Client: The target is the response regulator receiver domain-containing protein from Spirosoma fluviale, with this sequence: MHKYLILHKIYDLVLLSKYIMRNHILFVDDDPFIGFLIQHGLKKKFELTSCTNGLQAIDWFEKGHQPDLIITDLNMPLVTGQALIERIRSSSRGQQIPILVVSANTDNIVRNYCQELGANDFIGKPFSLKELILRINRQLQSTPIA
The starting binder is an antibody Fv, a VH and a VL each numbered sequentially along its own chain: VH: QVQLQESGAEVMKPGASVKISCKATGYKIIYRSMEWVKQRPGHGLEWIGEIQPVLRRIYYNEKFKGKATFTADTSSNTAYMQLSSLTSEDSAVYYCARAPASNYYWGQGTTLTVSS VL: DIELTQSPATLSVTPGDSVSLSCRASQSVLDGLHWYQQKSHESPRLLIKYASELESGIPSRFSGSGSGTDFTLSINSVETEDFGMYFCQQVLLAPRTFGGGTKLEIK

A model of the two together, with the target as the first chain:
């Protein structure tokens, strides 16, 4: 009986550890409605850090934090999304972190611009949470799709 | 190989306008921001501003609002800066530079002399 | 605007010496500071990006350190080609202002 109880406690700790080890997403957007949507839509599946501008995001990154994925808008006050992407990609820590850009401007030229900056995927505003989660999961598998 | 080729030296009279060109090769300017920098002896380097052609966004340093105007012609892969109402204080070397990313590229500089 | 103060204004050294150049910002720029070298009649050349990251092709005798408001460019064992002007630039917030420069000259 004691051995089985100890095994149960070990098993419970392992399950809790797996639950706590959710993928960590840095989300950066200055729109409070989008921020609310993301917080309530993603917090069940992901560890989430939210910033309302690129300055907060750079400060968070420079403190040594390592997200599994970054979601950023392009047009933000103080430090823009393109400045954020450039900073992330200029460091060795940031070379491999997937970056998803969200933008109200869906022109193919803007999409190509984001790719040239080093973004991995692009999603147009407005977007559904279902579409966003699908793109997040695709990037977190880290296997390129041809 | 990325290169930024600026237009040649200019000698202008006070009150005139001048348009300095910056032709890029090795990349398409629509995909990168372009910065402009002024250098006068004794005054160091001054950031004039930047243009982001794909986003149609321009930022001017407040000191240069009304003085400098940025444009870009993506078909010729050339950025432009126009300086208006020239004075002797506009006499300087002007650089174009590809905006702050991992690899900076600078033009060779355009010397502008404004004298009567 | 964020002011950058470089010191000293002039630094006279012998080849082989190790030197440090200072750049101080009027407010925190995090690590958003670049270092440039400029030789006579040439365009600026990026040496260090984001306070401490060596630009590709720059010799390893150059290094950068600091964050916030106080930054240092170090040159370990100065070589004859290193003499010239050195500028810092903050790149966190527009306008992306430059420091006044430090002249590195032969003693």
């Amino acid at each position: 009986m004691h051995k089985y109880l100890i095994l149960h406690k070990i098993y419970d700790l392992v399950l809790l550890s797996k639950y706590i080890m959710r993928n960590h997403i840095l989300f950066v957007d200055d729109d409070p409605f989008i921020g609310f949507l993301i917080q309530h839509g993603l917090k069940k599946k992901f560890e989430l850090t939210s910033c309302t501008n690129g300055l907060q995001a750079i400060d968070w990154f420079e403190k040594g934090h390592q997200p599994d994925l970054i979601i950023t808008d392009l047009n933000m006050p103080l430090v823009t999304g393109q400045a954020l992407i450039e900073r992330i990609r200029s460091s060795s820590r940031g070379q491999q972190i997937p970056i998803l850009v969200v933008s109200a401007n869906t022109d193919n030229i803007v999409r190509n611009y984001c790719q040239e900056l080093g973004a991995n995927d692009f999603i147009g505003k407005p977007f559904s949470l279902k579409e966003l989660i699908l793109r997040i999961n695709r990037q977190l598998q880290s296997t390129p799709i041809a | 190989q990325v290169q930024l080729q600026e237009s040649g030296a200019e000698v202008m009279k006070p009150g005139a306008s001048v348009k300095i060109s910056c032709k890029a090769t090795g990349y398409k300017i629509i995909y990168r921001s372009m910065e402009w920098v002024k250098q006068r002896p004794g005054h160091g380097l001054e950031w004039i501003g930047e243009i982001q052609p794909v986003l149609r966004r321009i930022y001017y340093n407040e000191k240069f609002k009304g003085k400098a105007t940025f444009t870009a012609d993506t078909s010729s892969n050339t950025a432009y800066m126009q300086l208006s109402s020239l004075t002797s204080e506009d006499s300087a070397v002007y650089y174009c530079a590809r905006a702050p990313a991992s690899n900076y590229y600078w033009g060779q500089g355009t010397t502008l002399t404004v004298s009567s | 605007d964020i002011e950058l103060t470089q010191s000293p204004a002039t630094l006279s050294v012998t080849p082989g010496d190790s030197v440090s150049l200072s750049c101080r910002a009027s407010q925190s720029v995090l690590d958003g500071l670049h270092w440039y070298q400029q030789k006579s009649h040439e365009s600026p050349r990026l040496l260090i990006k984001y306070a401490s990251e060596l630009e590709s092709g720059i010799p390893s005798r150059f290094s950068g350190s600091g964050s916030g408001t106080d930054f240092t460019l170090s040159i370990n064992s100065v070589e004859t080609e290193d003499f010239g002007m050195y500028f810092c630039q903050q790149v966190l917030l527009a306008p992306r202002t430059f420091g006044g420069g430090t002249k590195l000259e032969i003693k």
Every structure and every binding outcome discussed here is computed; nothing has been measured. Does the mutant with VH arginine 32 to lysine and VL leucine 30 to lysine outperform the parent sequence at binding?

Consultant: No, it is predicted to underperform, so the parent sequence stays. In the parent, VL Leu30 packs against the target's Ile58 and Asp59, while VH Arg32 only grazes Glu116 and Leu117. With both lysines, the model no longer settles on a reliable complex. Lysine probably gives up some of the greasy contact with Ile58, though the two substitutions are not separated.

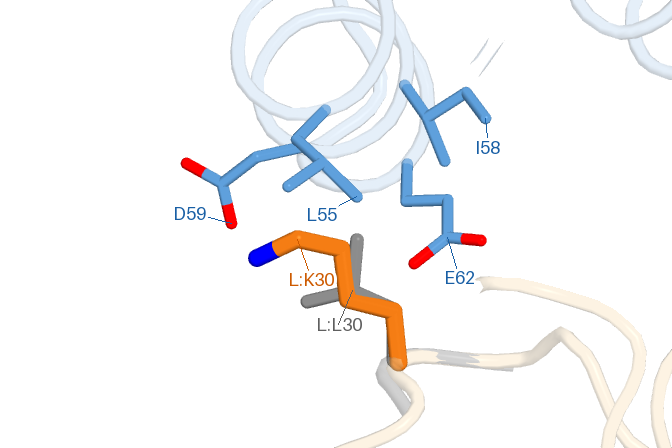
VL leucine 30 to lysine near target Leu55, Ile58, Asp59 and Glu62, with the old side chain gray, the new one orange and the target residues blue. Here and below, any dashes link polar atoms that lie close in one sampled model; the discussion ignores those that don't recur across predictions.

Client: Suppose someone swaps in VH isoleucine 30 to asparagine and VH leucine 55 to lysine. Is that an upgrade for binding?

Consultant: No, a large predicted downgrade, and the parent sequence is kept. Ile30 rests on the target's Ile109, and Leu55 on Val110 and Tyr113. The mutant yields no dependable placement. A likely reason is that polar and charged side chains are poorly matched to this hydrophobic patch.

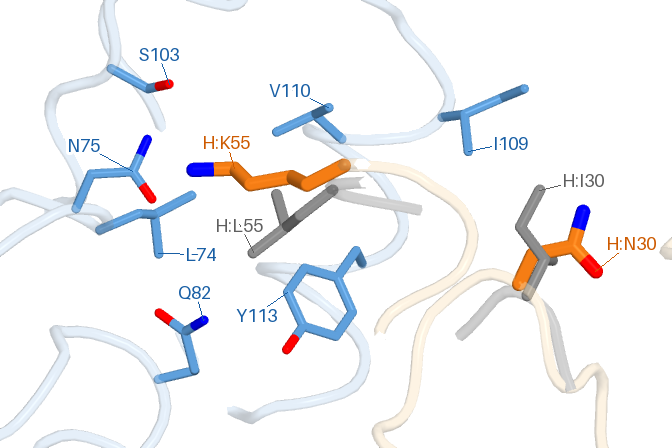
VH isoleucine 30 to asparagine and leucine 55 to lysine, laid onto the parent's pose near target Ile109, Val110 and Tyr113.

Client: Should VH lysine 28 to arginine, VL aspartate 31 to glutamate and VL alanine 94 to proline be avoided together?

Consultant: No, the combination is predicted to boost binding by a wide margin, and all three substitutions enter the parent sequence. The contacts don't explain the gain. VL residue 31 keeps its salt bridge with the target's Arg87 and its backbone hydrogen bond to Glu62, despite the like charge there. VH residue 28 and VL residue 94 have no lasting target contact before or after.

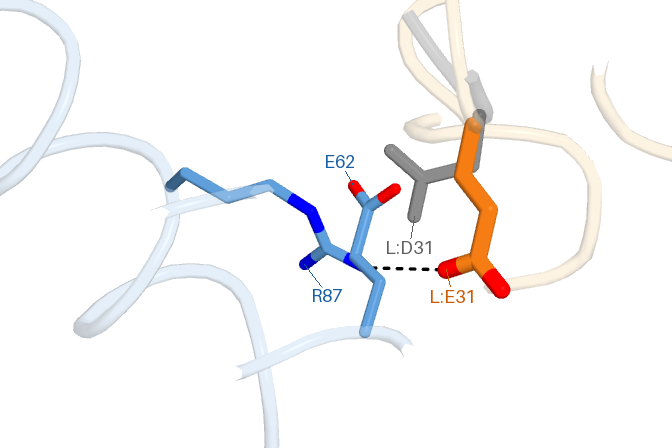
VL aspartate 31 to glutamate beside target Glu62 and Arg87.

Client: In which direction do VH tyrosine 31 to threonine, VH serine 33 to asparagine, VL glutamate 31 to aspartate and VL tyrosine 50 to alanine push binding?

Consultant: Sharply downward, by prediction, so the parent sequence is unchanged. VH Tyr31 covers the target's Asn112, Tyr113 and Glu116, VH Ser33 hydrogen-bonds to Gln82, and VL Tyr50 lies on Arg87 and Ser90. None of this is reliably retained. Replacing two tyrosines with much smaller residues probably sacrifices contact area, but no single substitution can be blamed.

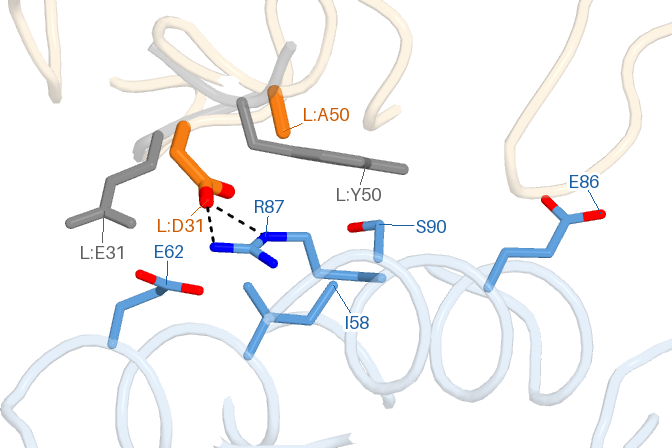
VL glutamate 31 to aspartate and tyrosine 50 to alanine near target Glu62, Arg87 and Ser90.

Client: Compared with the parent sequence, does the mutant with VH isoleucine 30 to tyrosine, VH glutamine 52 to leucine and VL tyrosine 50 to glutamate improve binding to the target?

Consultant: No, predicted binding declines severely, and the parent sequence stands. It has Ile30 against the target's Ile109, Gln52 hydrogen-bonded to Gln82, and VL Tyr50 over Arg87 and Ser90. The mutant's complex cannot be placed with confidence, and the contacts don't show which substitution is responsible.

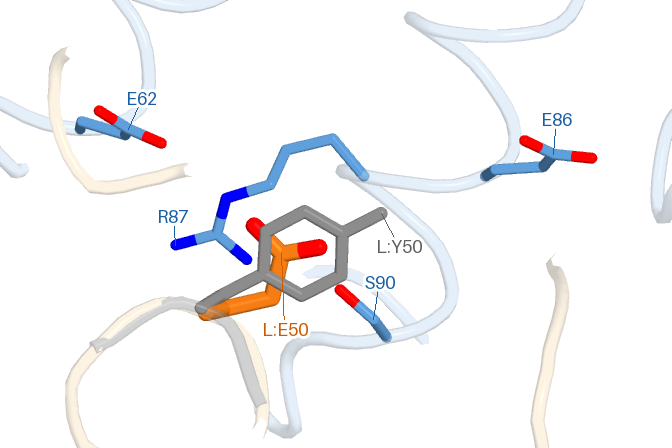
VL tyrosine 50 to glutamate, laid onto the parent's pose near target Glu62, Glu86, Arg87 and Ser90.

Client: How does the mutant with VH arginine 32 to tryptophan, VH serine 33 to asparagine, VH leucine 55 to tryptophan and VL leucine 30 to tyrosine compare with the parent sequence in affinity for the target?

Consultant: It is predicted to fall far short, and the parent sequence remains. There, the Arg32 side chain hydrogen-bonds to the backbone of the target's Glu116, Ser33 bonds to Gln82, Leu55 packs on Tyr113, and VL Leu30 sits among Leu55, Ile58 and Asp59. The model loses a trustworthy arrangement. Crowding from the bulkier aromatics is plausible, but unproven.

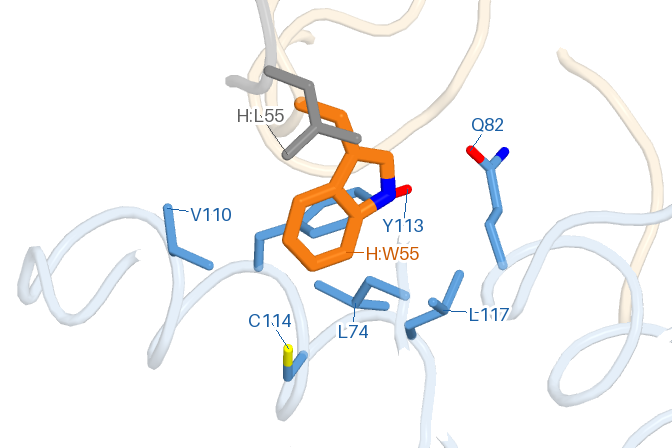
VH leucine 55 to tryptophan, laid onto the parent's pose near target Val110, Tyr113 and Leu117.

Client: Does the mutant with VH valine 54 to alanine and VH alanine 101 to proline outperform the parent sequence?

Consultant: Yes, it is predicted to bind better, and both substitutions are carried forward. Ala54 keeps only the Tyr113 contact, giving up Ile109 and Val110, while Pro101 now packs on Glu86 and Arg89. Elsewhere, VH Tyr31 gains a hydrogen bond to Asn112, Arg57 gains one to Asn75, and Leu55 regains Val110. Arg32 loses its bond to Glu116, and VL Leu30 its contact with the target's Leu55. The new contacts may outweigh the losses, but the pair is not separated.

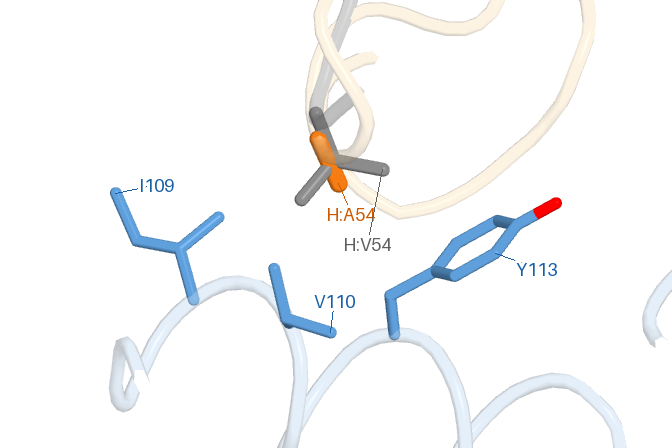
VH valine 54 to alanine near target Ile109, Val110 and Tyr113.

Client: Suppose VH isoleucine 30 becomes glycine and VL leucine 92 becomes tyrosine. Is that an upgrade?

Consultant: No, it is a steep downgrade by prediction, and the parent sequence holds. Ile30 packs on the target's Ile109, and VL Leu92 on Leu55. Neither contact survives in a confident model. Glycine has no side chain to cover Ile109, which may contribute.

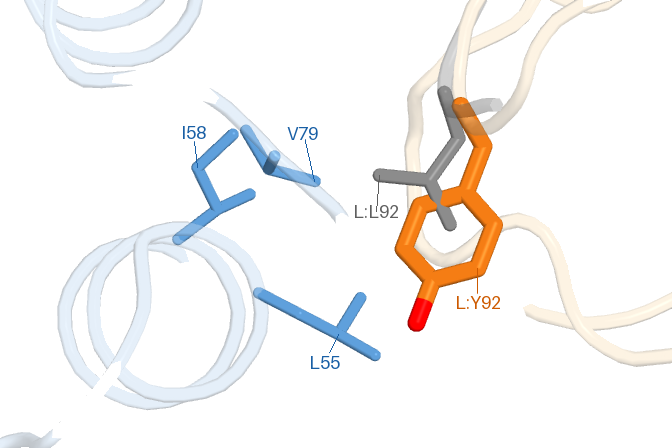
VL leucine 92 to tyrosine, laid onto the parent's pose near target Leu55, Ile58 and Val79.

Client: Should VH isoleucine 30 to asparagine with VH proline 101 to aspartate be avoided?

Consultant: Yes, predicted binding drops heavily, and the parent sequence is retained. Asn30 merely brushes Tyr113 instead of packing on Ile109, and Asp101 has no stable contact where Pro101 met Glu86 and Arg89. VH Tyr31 also loses its hydrogen bond to Asn112. A new salt bridge between VL Glu53 and Arg87 doesn't compensate. Aspartate's negative charge near Glu86 is probably unhelpful.

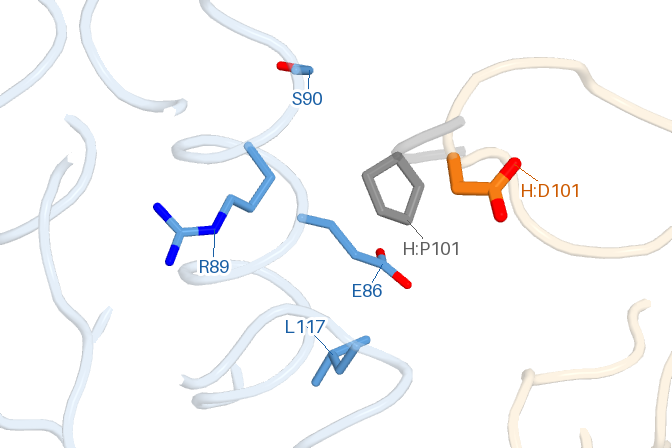
VH proline 101 to aspartate near target Glu86, Arg89, Ser90 and Leu117.

Client: In which direction do VH arginine 32 to glycine, VH leucine 55 to valine, VL leucine 30 to glycine and VL leucine 92 to serine push binding?

Consultant: Strongly downward, the model predicts, so the parent sequence stays. Its Leu55 packs on the target's Val110 and Tyr113, VL Leu30 on Asp59 and VL Leu92 on Leu55; Arg32 makes only slight contact. No confident complex remains. All four replacements are smaller, so lost packing is a reasonable inference.

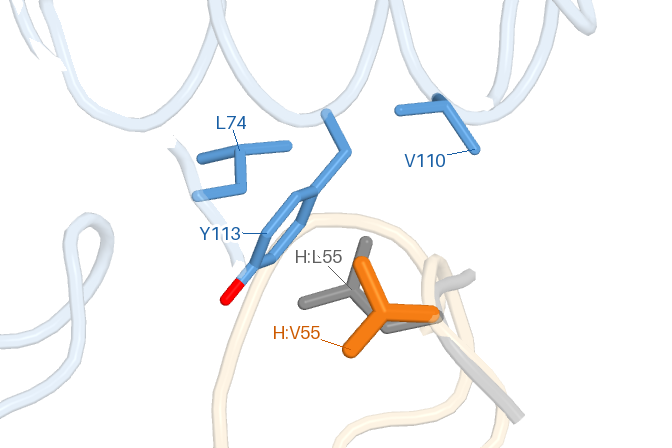
VH leucine 55 to valine, laid onto the parent's pose near target Leu74, Val110 and Tyr113.

Client: Does binding improve over the parent sequence with VH arginine 32 to asparagine, VH alanine 54 to tyrosine, VL glutamate 31 to arginine and VL tyrosine 50 to arginine?

Consultant: No, it is predicted to decline greatly, and the parent sequence is kept. VH Ala54 touches Tyr113, VL Tyr50 covers Arg87 and Ser90, and VL Glu31 pairs with Arg87. The mutant has no reliable pose. Arginine at VL 31 replaces that attraction with like charge, a probable handicap.

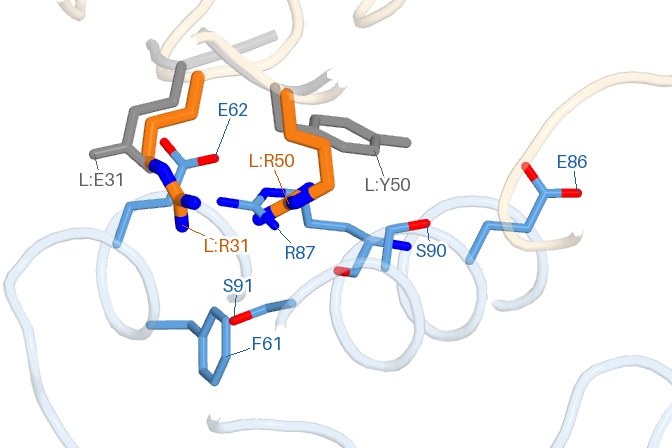
VL glutamate 31 to arginine and tyrosine 50 to arginine, laid onto the parent's pose near target Glu62, Arg87 and Ser90.

Client: How does the mutant with VH arginine 32 to alanine, VH serine 33 to proline, VL leucine 30 to phenylalanine and VL glutamate 31 to valine compare in affinity?

Consultant: It falls far below the parent sequence in the predictions, so nothing changes. VH Arg32 and Ser33 make only light contacts there, while VL Leu30 packs on Asp59 and VL Glu31 bridges to Arg87. The modelled complex becomes unreliable. Uncharged valine cannot form that salt bridge, a likely part of the loss.

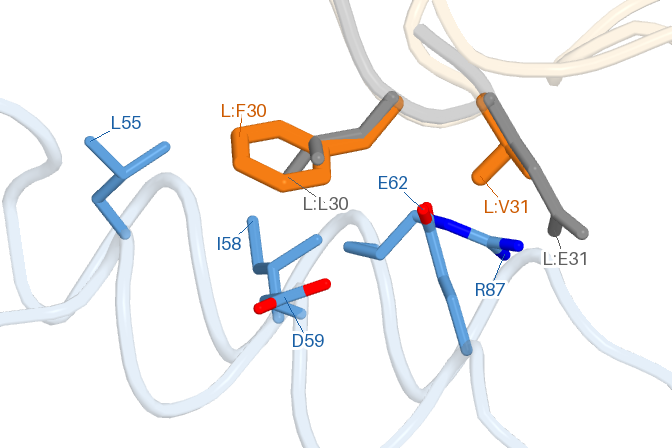
VL leucine 30 to phenylalanine and glutamate 31 to valine, laid onto the parent's pose near target Ile58, Asp59, Glu62 and Arg87.

Client: Does the mutant with VH leucine 55 to isoleucine, VH proline 101 to aspartate, VL leucine 30 to phenylalanine and VL leucine 92 to alanine outperform the parent sequence?

Consultant: No, it is predicted to underperform badly, and the parent sequence continues. Contacts from Leu55 to Val110 and Tyr113, Pro101 to Glu86 and Arg89, VL Leu30 to Asp59 and VL Leu92 to Leu55 all lose confident support. Alanine at VL 92 offers less surface, but the contacts don't apportion the damage.

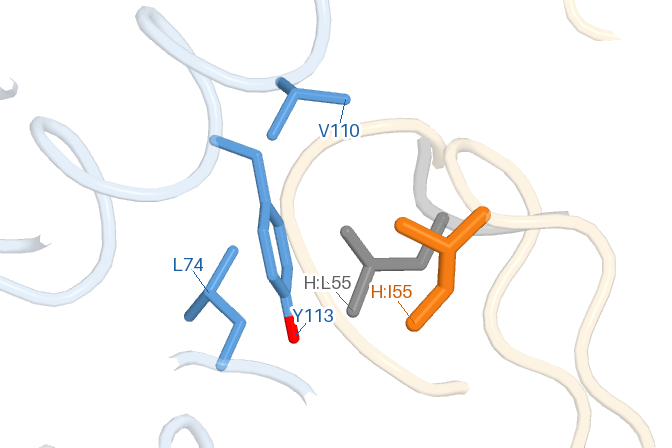
VH leucine 55 to isoleucine, laid onto the parent's pose near target Leu74, Val110 and Tyr113.

Client: Suppose someone swaps in VH arginine 32 to tyrosine, VH glutamine 52 to isoleucine, VL glutamate 53 to isoleucine and VL arginine 96 to lysine. Is that an upgrade?

Consultant: Yes, a predicted upgrade, and all four substitutions join the parent sequence. Tyr32 hydrogen-bonds to Glu116, where Arg32 made only glancing contact. Ile52 trades a hydrogen bond to Gln82 for packing on Gln82 and Tyr113, which may help. VL Ile53 stays peripheral, VL Lys96 has no steady contact, and VH Pro101 lets go of Glu86 and Arg89.

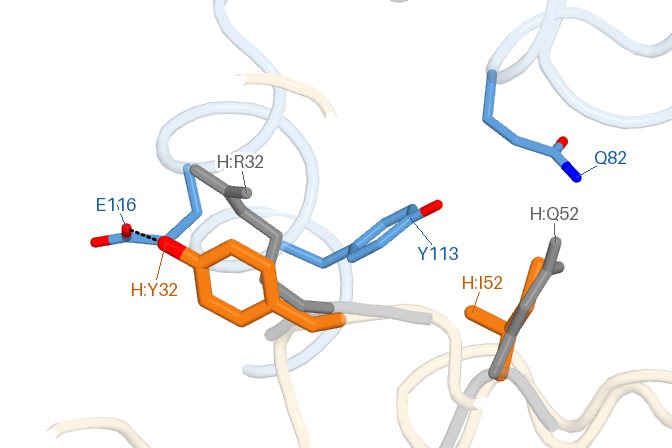
VH arginine 32 to tyrosine and glutamine 52 to isoleucine near target Gln82, Tyr113 and Glu116.

Client: Should VH tyrosine 31 to tryptophan, VH leucine 55 to phenylalanine, VL glutamate 31 to alanine and VL leucine 93 to glycine be avoided?

Consultant: Yes, predicted binding falls drastically, and the parent sequence stays. Its VH Tyr31 packs on Ile109, Asn112, Tyr113 and Glu116 and hydrogen-bonds to Asn112; VL Leu93 packs on Leu78. The mutant has no confident pose. Alanine at VL 31 cannot pair with Arg87, and glycine at VL 93 has no side chain for Leu78, so both may contribute.

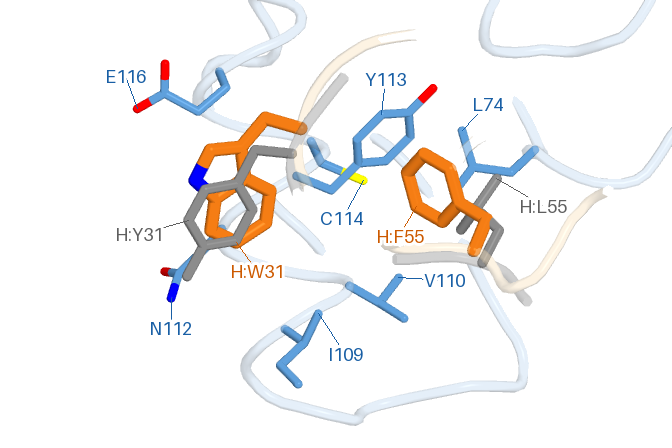
VH tyrosine 31 to tryptophan and leucine 55 to phenylalanine, laid onto the parent's pose near target Ile109, Val110, Asn112 and Tyr113.

Client: Which sequence is the overall best?

Consultant: The parent sequence as it now stands, predicted to bind far better than the starting design: VH: QVQLQESGAEVMKPGASVKISCKATGYRIIYYSMEWVKQRPGHGLEWIGEIIPALRRIYYNEKFKGKATFTADTSSNTAYMQLSSLTSEDSAVYYCARAPPSNYYWGQGTTLTVSS VL: DIELTQSPATLSVTPGDSVSLSCRASQSVLEGLHWYQQKSHESPRLLIKYASILESGIPSRFSGSGSGTDFTLSINSVETEDFGMYFCQQVLLPPKTFGGGTKLEIK

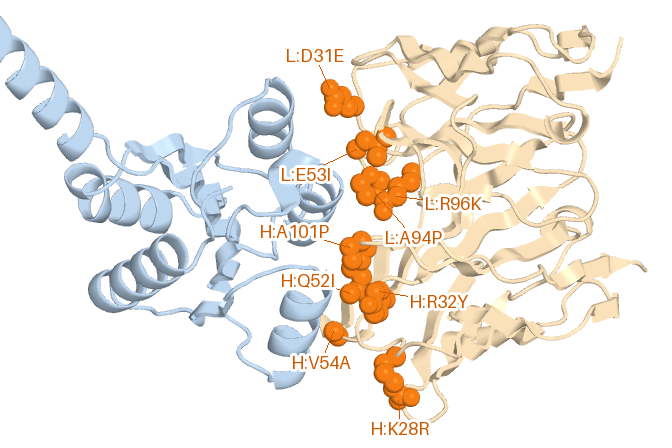
The whole final complex, target pale blue and binder pale orange, with side chains that differ from the start shown as orange spheres.

Client: What does this target want from a binder?

Consultant: The predictions favor a hydrophobic VH surface over Ile109, Val110 and Tyr113: isoleucine at 30, tyrosine at 31 and leucine at 55. Every replacement tried at these positions accompanies a loss, always within a combination. VH 52 accepts isoleucine in a winning mutant, though leucine appears in a losing one. Tyrosine at VH 32, alanine at 54 and proline at 101 also arrive with gains; aspartate at 101 appears only in losses.

On VL, the predictions favor leucines at 30, 92 and 93 for the target's hydrophobic Leu55, Ile58, Leu78 and Val79, tyrosine at 50 over Arg87 and Ser90, and an acidic residue at 31 to pair with Arg87. Glutamate is the better-supported choice there, although aspartate makes the same contacts. The substitutions to avoid are polar or charged ones on the Ile109 and Val110 patch, and loss or reversal of the charge at VL 31. Since every mutant combines substitutions, these remain preferences for whole sets, not proven effects of single residues.